Engineer: The target is a DUF86 domain-containing protein from an unclassified Demequina: MSRSATERLGDALILIDTAIEYAARSALDDVTVDAISLRIASGIECLQKLPDAVRDAMFGDAWPDVWGMRNRIAHTSSTVQPDVVMATVTHDLPGIRSRIADELAERESAR

The starting nanobody, numbered sequentially along its chain, is: EVQLVESGGGLVQAGGSLRLSCVASGITISNNWMAWYRQPPGNERDWVATIAPGFIIYADSVKGRFTVSRDNAKNTLYLQMNSLEPEDTATYYCWDFNNKIWGQGTLVTVSS

Computed backbone of the complex, before any changes:
């Protein structure tokens, strides 16, 4: 049984919010950096699984940048550096989170 | 030069209140992720609260008692601490996530 777009958006929001909360709560050590990175990558993978039309409407030309962030976090042969993770969380994630939350709110209103 | 300077610490009785300030100079903090941390004597630095655009998060141990705010015109972060307990005794630091800068700390002592 495939998950709906709304369910995938909800999963993505939970994962992104968990990453934000971890980053907000601690000085970054290797374990915390890995946990944040996993949550970011998993959240973006939920967005990748959205129907193309939904994802394109949400992100448009910015989607390659969002996916590039996931690749940088997930595909390195070494541990992602704390500075890269914090830059992602502080500069990039708020916009992504806001877009997910807005789309979920629109879907709730259209119900 | 870029710095964060905390103030407002002192000695207070259990159940009392204090307001800490963190004044930034050389940087603008209005849209930054800012946090308060504390270091109890002989222990590691613990997270207290974070303020960022659109949200504020508190450690469970301070929820309902502590409030973070900021005044963008004064480039200042605040921590209002109410219903203080002896376990709140610590040196309190502000932290700017975006610029990776710690303040110098201000000591809060809560006596029973």
């Amino acid at each position: 049984m495939s998950r709906s777009a709304t369910e995938r958006l909800g999963d993505a929001l939970i994962l992104i919010d968990t990453a934000i909360e971890y980053a907000a709560r601690s000085a970054l050590d290797d374990v915390t950096v890995d946990a944040i990175s996993l949550r970011i990558a998993s959240g973006i993978e939920c967005l990748q699984k959205l129907p193309d039309a939904v994802r394109d409407a949400m992100f448009g030309d910015a989607w390659p940048d969002v996916w590039g962030m996931r690749n940088r976090i997930a595909h390195t042969s070494s541990t992602v550096q704390p500075d890269v993770v914090m830059a992602t969380v502080t500069h990039d994630l708020p916009g992504i989170r806001s877009r997910i939350a807005d789309e979920l709110a629109e879907r709730e209103s259209a119900r | 030069e870029v710095q964060l300077v905390e103030s407002g610490g002192g000695l207070v009785q259990a159940g009392g209140s204090l307001r800490l300030s963190c004044v930034a100079s050389g940087i603008t903090i209005s849209n930054n992720w800012m946090a308060w941390y504390r270091q109890p004597p002989g222990n590691e630095r613990d997270w207290v609260a974070t303020i960022a655009p659109g949200f504020i998060i508190y450690a469970d141990s301070v929820k309902g008692r502590f409030t973070v705010s900021r005044d963008n015109a004064k480039n200042t972060l605040y921590l209002q601490m109410n219903s203080l307990e002896p376990e709140d005794t610590a040196t309190y630091y502000c932290w700017d996530f975006n610029n990776k800068i710690w303040g110098q700390g201000t000591l809060v002592t809560v006596s029973s």

Analyst: All structures here are computed rather than measured, as is every judgment that a mutation strengthens, weakens or preserves binding.

Engineer: Is the nanobody variant Trp33→Thr + Phe55→Pro + Lys100→Asn predicted to bind less well than the start?

Analyst: Yes, less well. It removes aromatic rings from CDR1 and CDR2 and a charge from CDR3. Neither version docks reliably, so contacts cannot explain the drop. The start remains the working design.

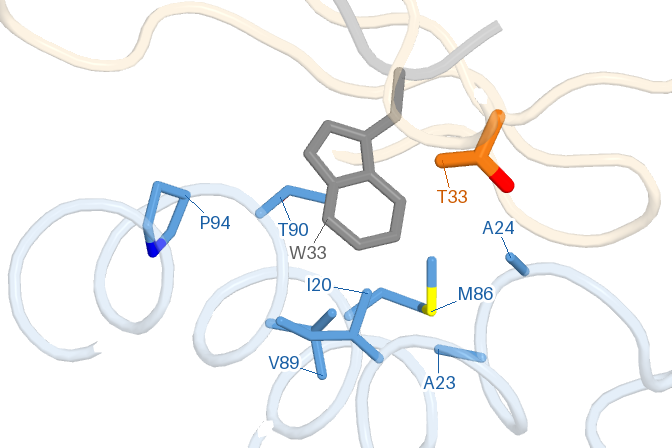
Trp33→Thr with target residues including Ala24, Met86 and Val89; in close-ups, old side chains are gray, new ones orange and target residues blue. These views use one predicted model apiece and draw its polar contacts as dashes; the text follows the consensus of the predictions, so the two can differ.

Engineer: Is Asn98→Thr + Lys100→Pro expected to enhance or reduce affinity?

Analyst: It is expected to reduce it. Proline restricts the backbone and might distort CDR3, but the placement is too uncertain to say.

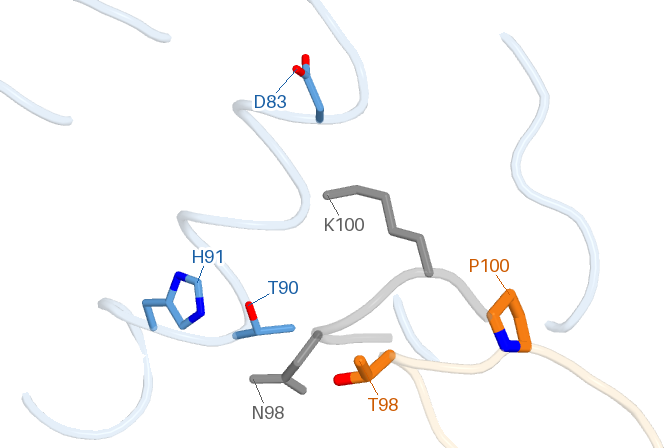
Asn98→Thr + Lys100→Pro with target Asp83, Thr90 and His91.

Engineer: How would you classify binding with Ile57→Pro + Phe97→Asp + Asn98→Gln?

Analyst: Decreased, by prediction. CDR2 gains a proline and CDR3 trades a ring for a charge, with no dependable docking to interpret.

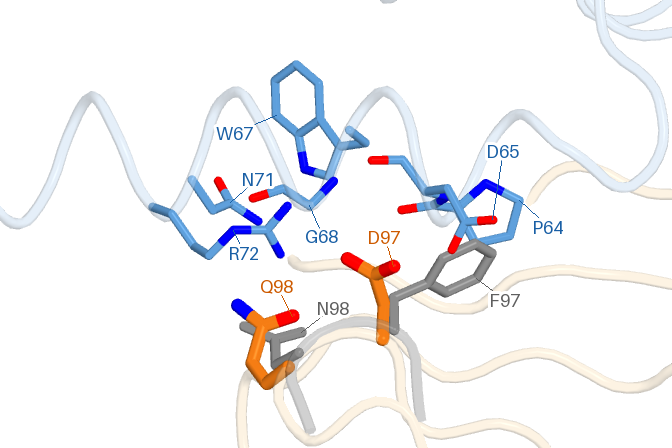
Phe97→Asp + Asn98→Gln, old binder overlaid on the new pose, with target Asp65, Trp67 and Arg72.

Engineer: What is the verdict on Phe55→Val + Ile57→Trp + Phe97→Thr?

Analyst: Unfavourable; modelled binding goes down. Shrinking both phenylalanines while enlarging position 57 leaves the binding mode unresolved.

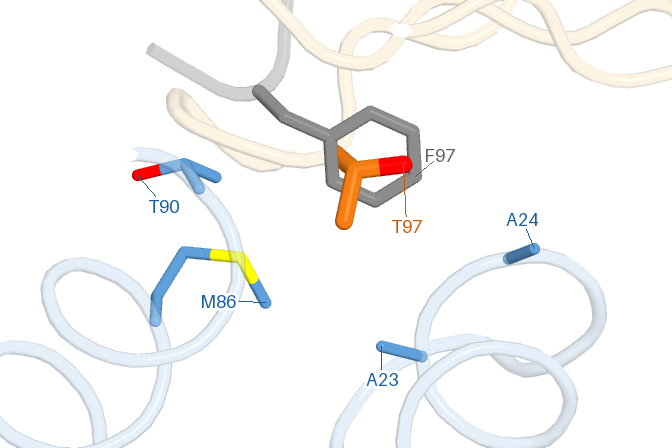
Phe97→Thr with target Ala23, Ala24, Met86 and Thr90.

Engineer: Could Phe55→Ser + Phe97→Trp cost the binder some grip?

Analyst: Yes, the predicted grip loosens. CDR2 loses a ring and CDR3 gets a larger one, but no trustworthy contacts emerge.

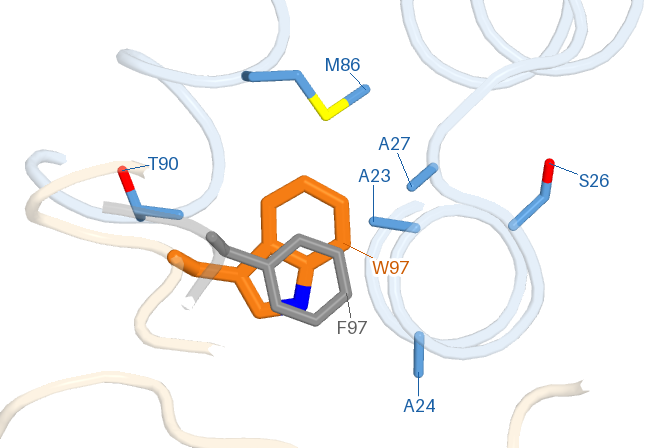
Phe97→Trp with target Ala23, Ser26, Ala27 and Met86.

Engineer: Does Phe97→Leu + Asn98→Tyr + Lys100→Ile bind less well than the working design?

Analyst: Yes, in the model. A greasier CDR3 does not by itself settle the nanobody onto a site.

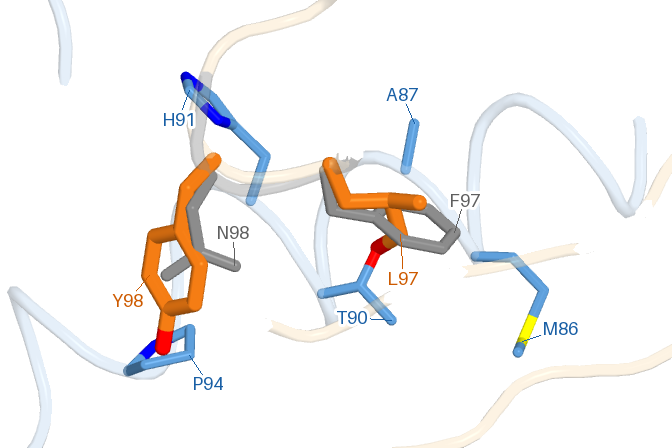
Phe97→Leu + Asn98→Tyr, old binder overlaid on the new pose, with target Met86, Thr90 and His91.

Engineer: Should Thr50→Ile + Ile57→Met + Phe97→Tyr raise or lower affinity?

Analyst: It is expected to lower it. Position 50 loses a hydroxyl and 97 gains one, but docking remains ambiguous. None of the mutations so far is kept.

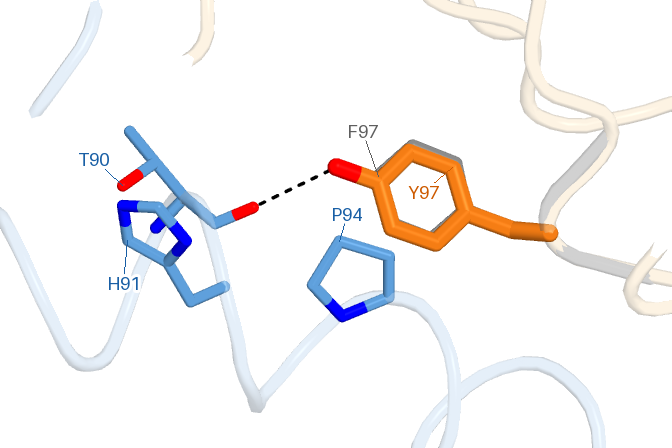
Phe97→Tyr, old binder overlaid on the new pose, with target Thr90, His91 and Pro94.

Engineer: With Asn98→His, is binding increased, decreased or unchanged?

Analyst: Predicted binding is increased. Where the asparagine had no reliable placement, this CDR3 histidine grazes target Thr90 and His91. Its ring may offer a broader surface while staying polar, though such light contact is a thin explanation. This becomes the working design.

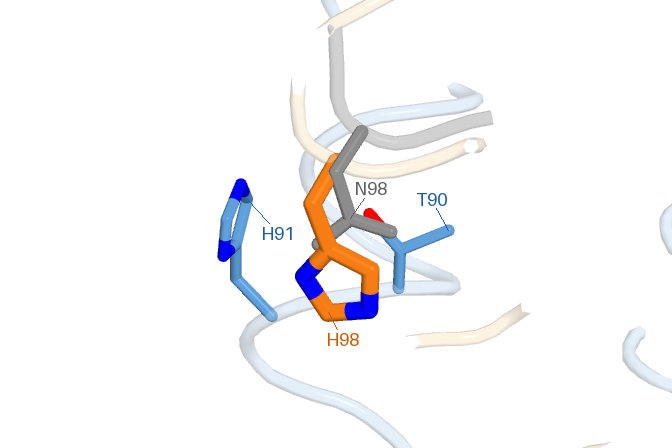
Asn98→His with target Thr90 and His91.

Engineer: What verdict would you give Trp33→Tyr + Phe97→Gln + Lys100→Leu?

Analyst: Very favourable; computed binding rises sharply. Trp33 lay against target Ile20, Ala24, Val89 and Thr90, whereas the smaller tyrosine nestles against Ala23, Ala24, Met86 and Val89.

Phe97 offered only nonpolar contact with target Ala24 and Met86. Glutamine hydrogen-bonds to the target backbone at Ala23, Ser26 and Leu28, while touching Ala27, Leu28 and Met86. Where a helix gives way to a loop, backbone groups often lack partners, which an amide can supply and a phenyl ring cannot.

Lys100 formed a salt bridge with target Asp83; leucine instead finds hydrophobic company in target Leu28 and Pro82. Elsewhere, binder Phe55 gains target Ala24, and Ile57 gains Ala24 and Arg25. Binder Tyr37 loses its hydrogen bond to the target's Ser26 backbone, and Trp47 its packing against Ala24. The mutations cannot be credited separately, and all three enter the working design.

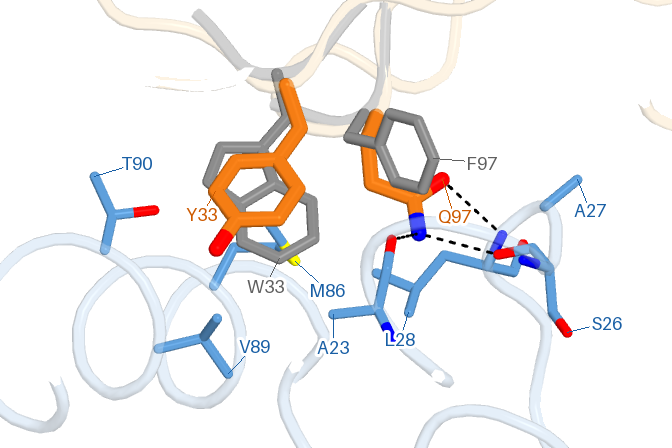
Trp33→Tyr + Phe97→Gln, old binder overlaid on the new pose, with target Ala23, Ser26, Leu28 and Met86.

Engineer: Could Ile57→Leu + Tyr58→Glu loosen the grip?

Analyst: No, the predicted grip tightens. In CDR2, Ile57 rested against target Ala24 and Arg25, which leucine only brushes, and neither residue at 58 keeps steady contact with the target. The contacts do not explain this gain. Both mutations are carried forward.

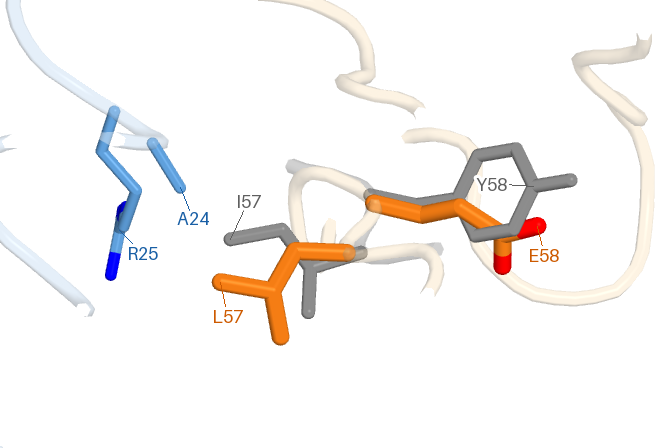
Ile57→Leu + Tyr58→Glu with target Ala24 and Arg25.

Engineer: Does Tyr33→Leu + Phe55→Trp + Leu100→Gly bind less well than the working design?

Analyst: Yes, it is predicted to bind far less well. Leucine at 33 keeps target Ala23 and Met86 but loses Ala24, Val89 and Thr90. Glycine at 100 gives up target Leu28 and Pro82. Binder Gln97 also loses Met86 and its hydrogen bond to Leu28, and Tyr37 slips off Ala27.

Trp55 retains the phenylalanine's contacts with target Ile20 and Ala24, adds Val89 and Pro94, and hydrogen-bonds to the Val89 backbone. Binder Asn31, Trp47 and Pro53 gain contacts too. These additions apparently cannot make up for a weakened centre, so the working design stands.

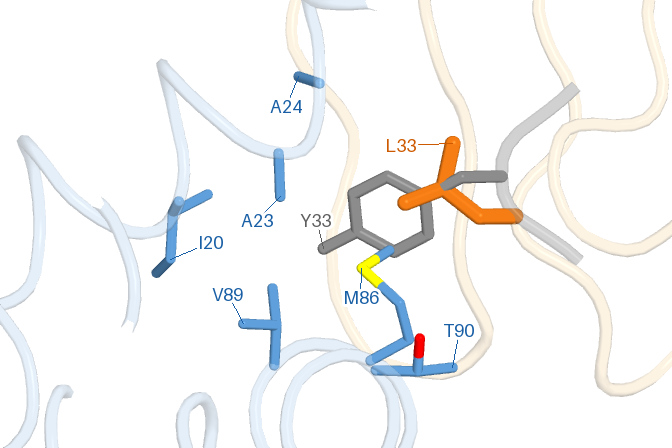
Tyr33→Leu with target Ala23, Ala24, Met86, Val89 and Thr90.

Engineer: Is Thr50→Asn + Phe55→Tyr + His98→Phe expected to enhance or reduce affinity?

Analyst: It is expected to reduce it greatly. Thr50 touched target Ala24 and hydrogen-bonded to its backbone, Phe55 covered Ile20 and Ala24, and His98 by now lay against Met86 and Thr90. The variant no longer docks convincingly. These positions may need a close fit, but no single mutation can be blamed.

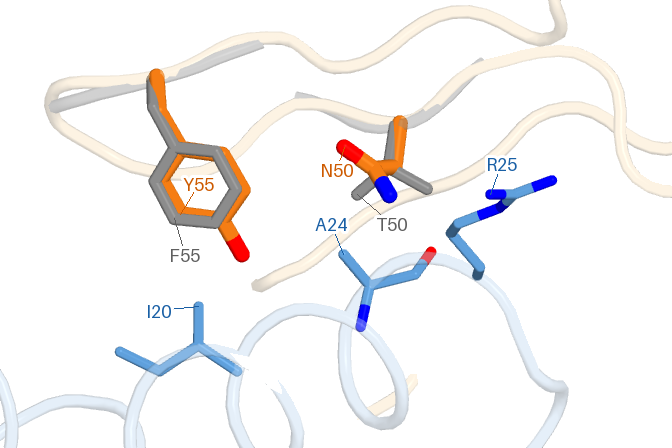
Phe55→Tyr + Thr50→Asn, variant overlaid on the earlier pose, with target Ile20, Ala24 and Arg25.

Engineer: How would you classify Tyr33→Val + His98→Asp?

Analyst: Predicted binding is steeply decreased, and the placement becomes unreliable. Both rings leaned on target Met86 and Thr90. Valine is probably too short to replace tyrosine, and aspartate brings a charge to a largely nonpolar patch.

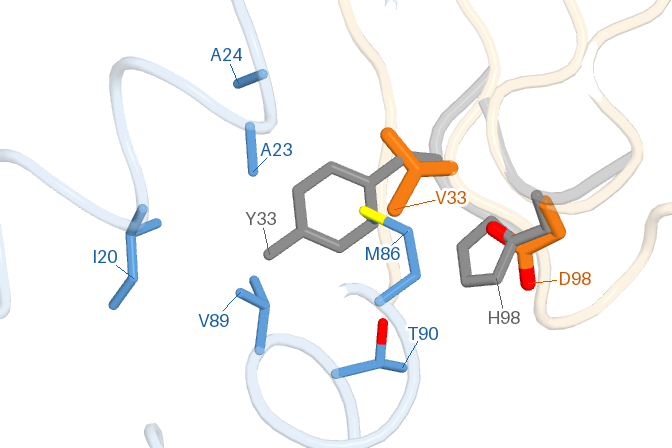
Tyr33→Val + His98→Asp, variant overlaid on the earlier pose, with target Ala24, Met86 and Thr90.

Engineer: What is the verdict on Tyr33→Glu?

Analyst: Very unfavourable; modelled binding falls a long way. The nanobody adopts a different pose, with glutamate forming a salt bridge to target Arg39. This lone mutation shows that position 33 matters: the patch tyrosine covered, target Ala23, Ala24, Met86, Val89 and Thr90, offers no countercharge and probably cannot bury a carboxylate.

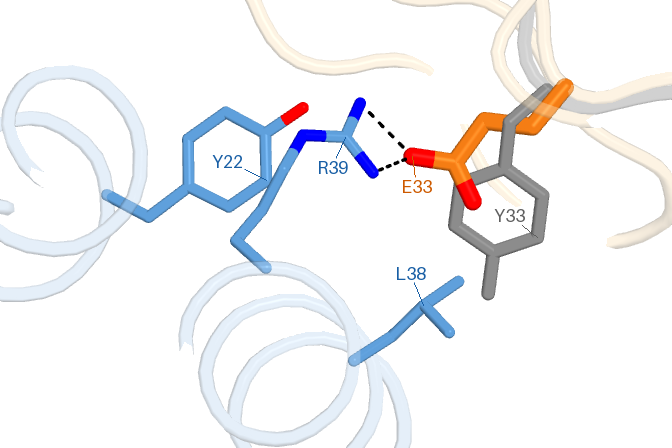
Tyr33→Glu, old binder overlaid on the new pose, with target Tyr22, Leu38 and Arg39.

Engineer: Could Tyr33→Val + Leu57→Trp + His98→Tyr cost some grip?

Analyst: Yes, the predicted grip loosens severely, leaving no credible docking. Valine again removes the central ring, while larger residues replace Leu57 beside target Ala24 and Arg25, and His98 beside Met86 and Thr90. Lost packing and crowding are both plausible.

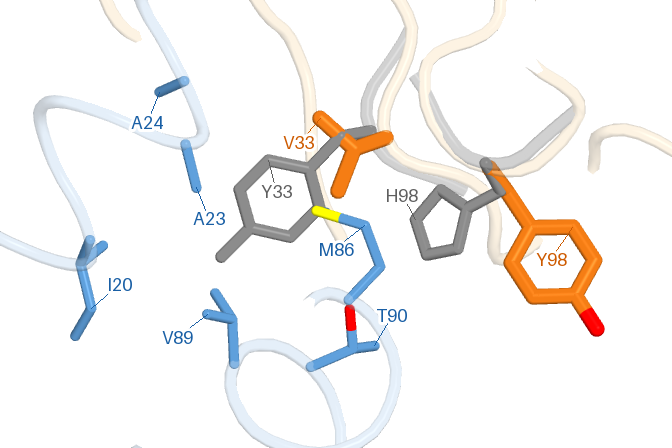
Tyr33→Val + His98→Tyr, variant overlaid on the earlier pose, with target Ala24, Met86 and Thr90.

Engineer: Does Tyr33→Trp + Leu100→Asn bind less well than the working design?

Analyst: Yes, far less well by prediction, and its position is uncertain. Tryptophan occupied this patch earlier, so it is not inherently excluded, though it may fit poorly alongside Gln97. Alternatively, polar asparagine may fail to replace leucine against target Leu28 and Pro82.

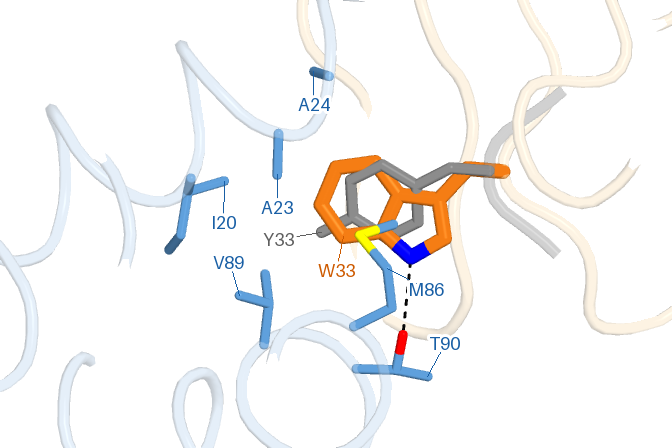
Tyr33→Trp with target Ile20, Ala24, Met86 and Val89.

Engineer: Which design comes out best overall?

Analyst: The one carrying Trp33→Tyr + Ile57→Leu + Tyr58→Glu + Phe97→Gln + Asn98→His + Lys100→Leu. It has a confidently modelled interface and is predicted to bind far better than the start: EVQLVESGGGLVQAGGSLRLSCVASGITISNNYMAWYRQPPGNERDWVATIAPGFILEADSVKGRFTVSRDNAKNTLYLQMNSLEPEDTATYYCWDQHNLIWGQGTLVTVSS

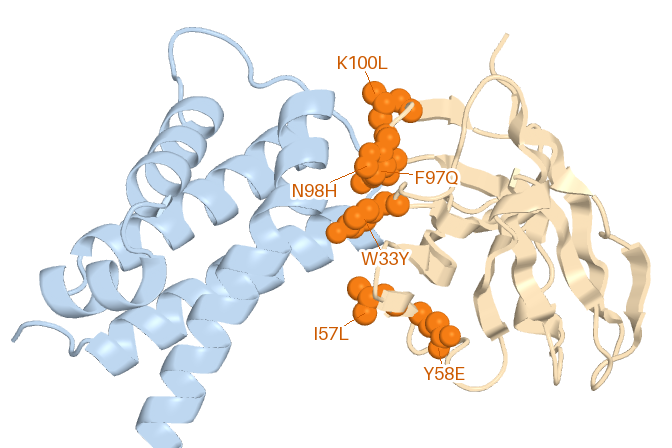
The final complex, target pale blue and binder pale orange, with side chains that differ from the start as orange spheres.

Engineer: What does this target want from a binder?

Analyst: The predictions favor covering its nonpolar helical surface while hydrogen-bonding to the backbone around the adjoining loop. Binder Tyr33 supplies an aromatic ring over target Ala23, Ala24, Met86, Val89 and Thr90, and Gln97 an amide for the backbone of Ala23, Ser26 and Leu28. Around them, hydrophobic Leu100 meets target Leu28 and Pro82, the compact ring of His98 meets Met86 and Thr90, and Phe55 meets Ile20 and Ala24.

Binder Thr50 and framework Trp47 hydrogen-bond to the target's Ala24 backbone. Framework Tyr37 does likewise at Ala27, which binder Trp95 and Trp102 also enclose.

The clearest thing to avoid is a negative charge at 33. With less certainty, since those mutations come in combinations, the predictions also disfavor smaller aliphatic residues at 33, glycine or asparagine at 100, replacing His98, and trading central contacts for peripheral ones.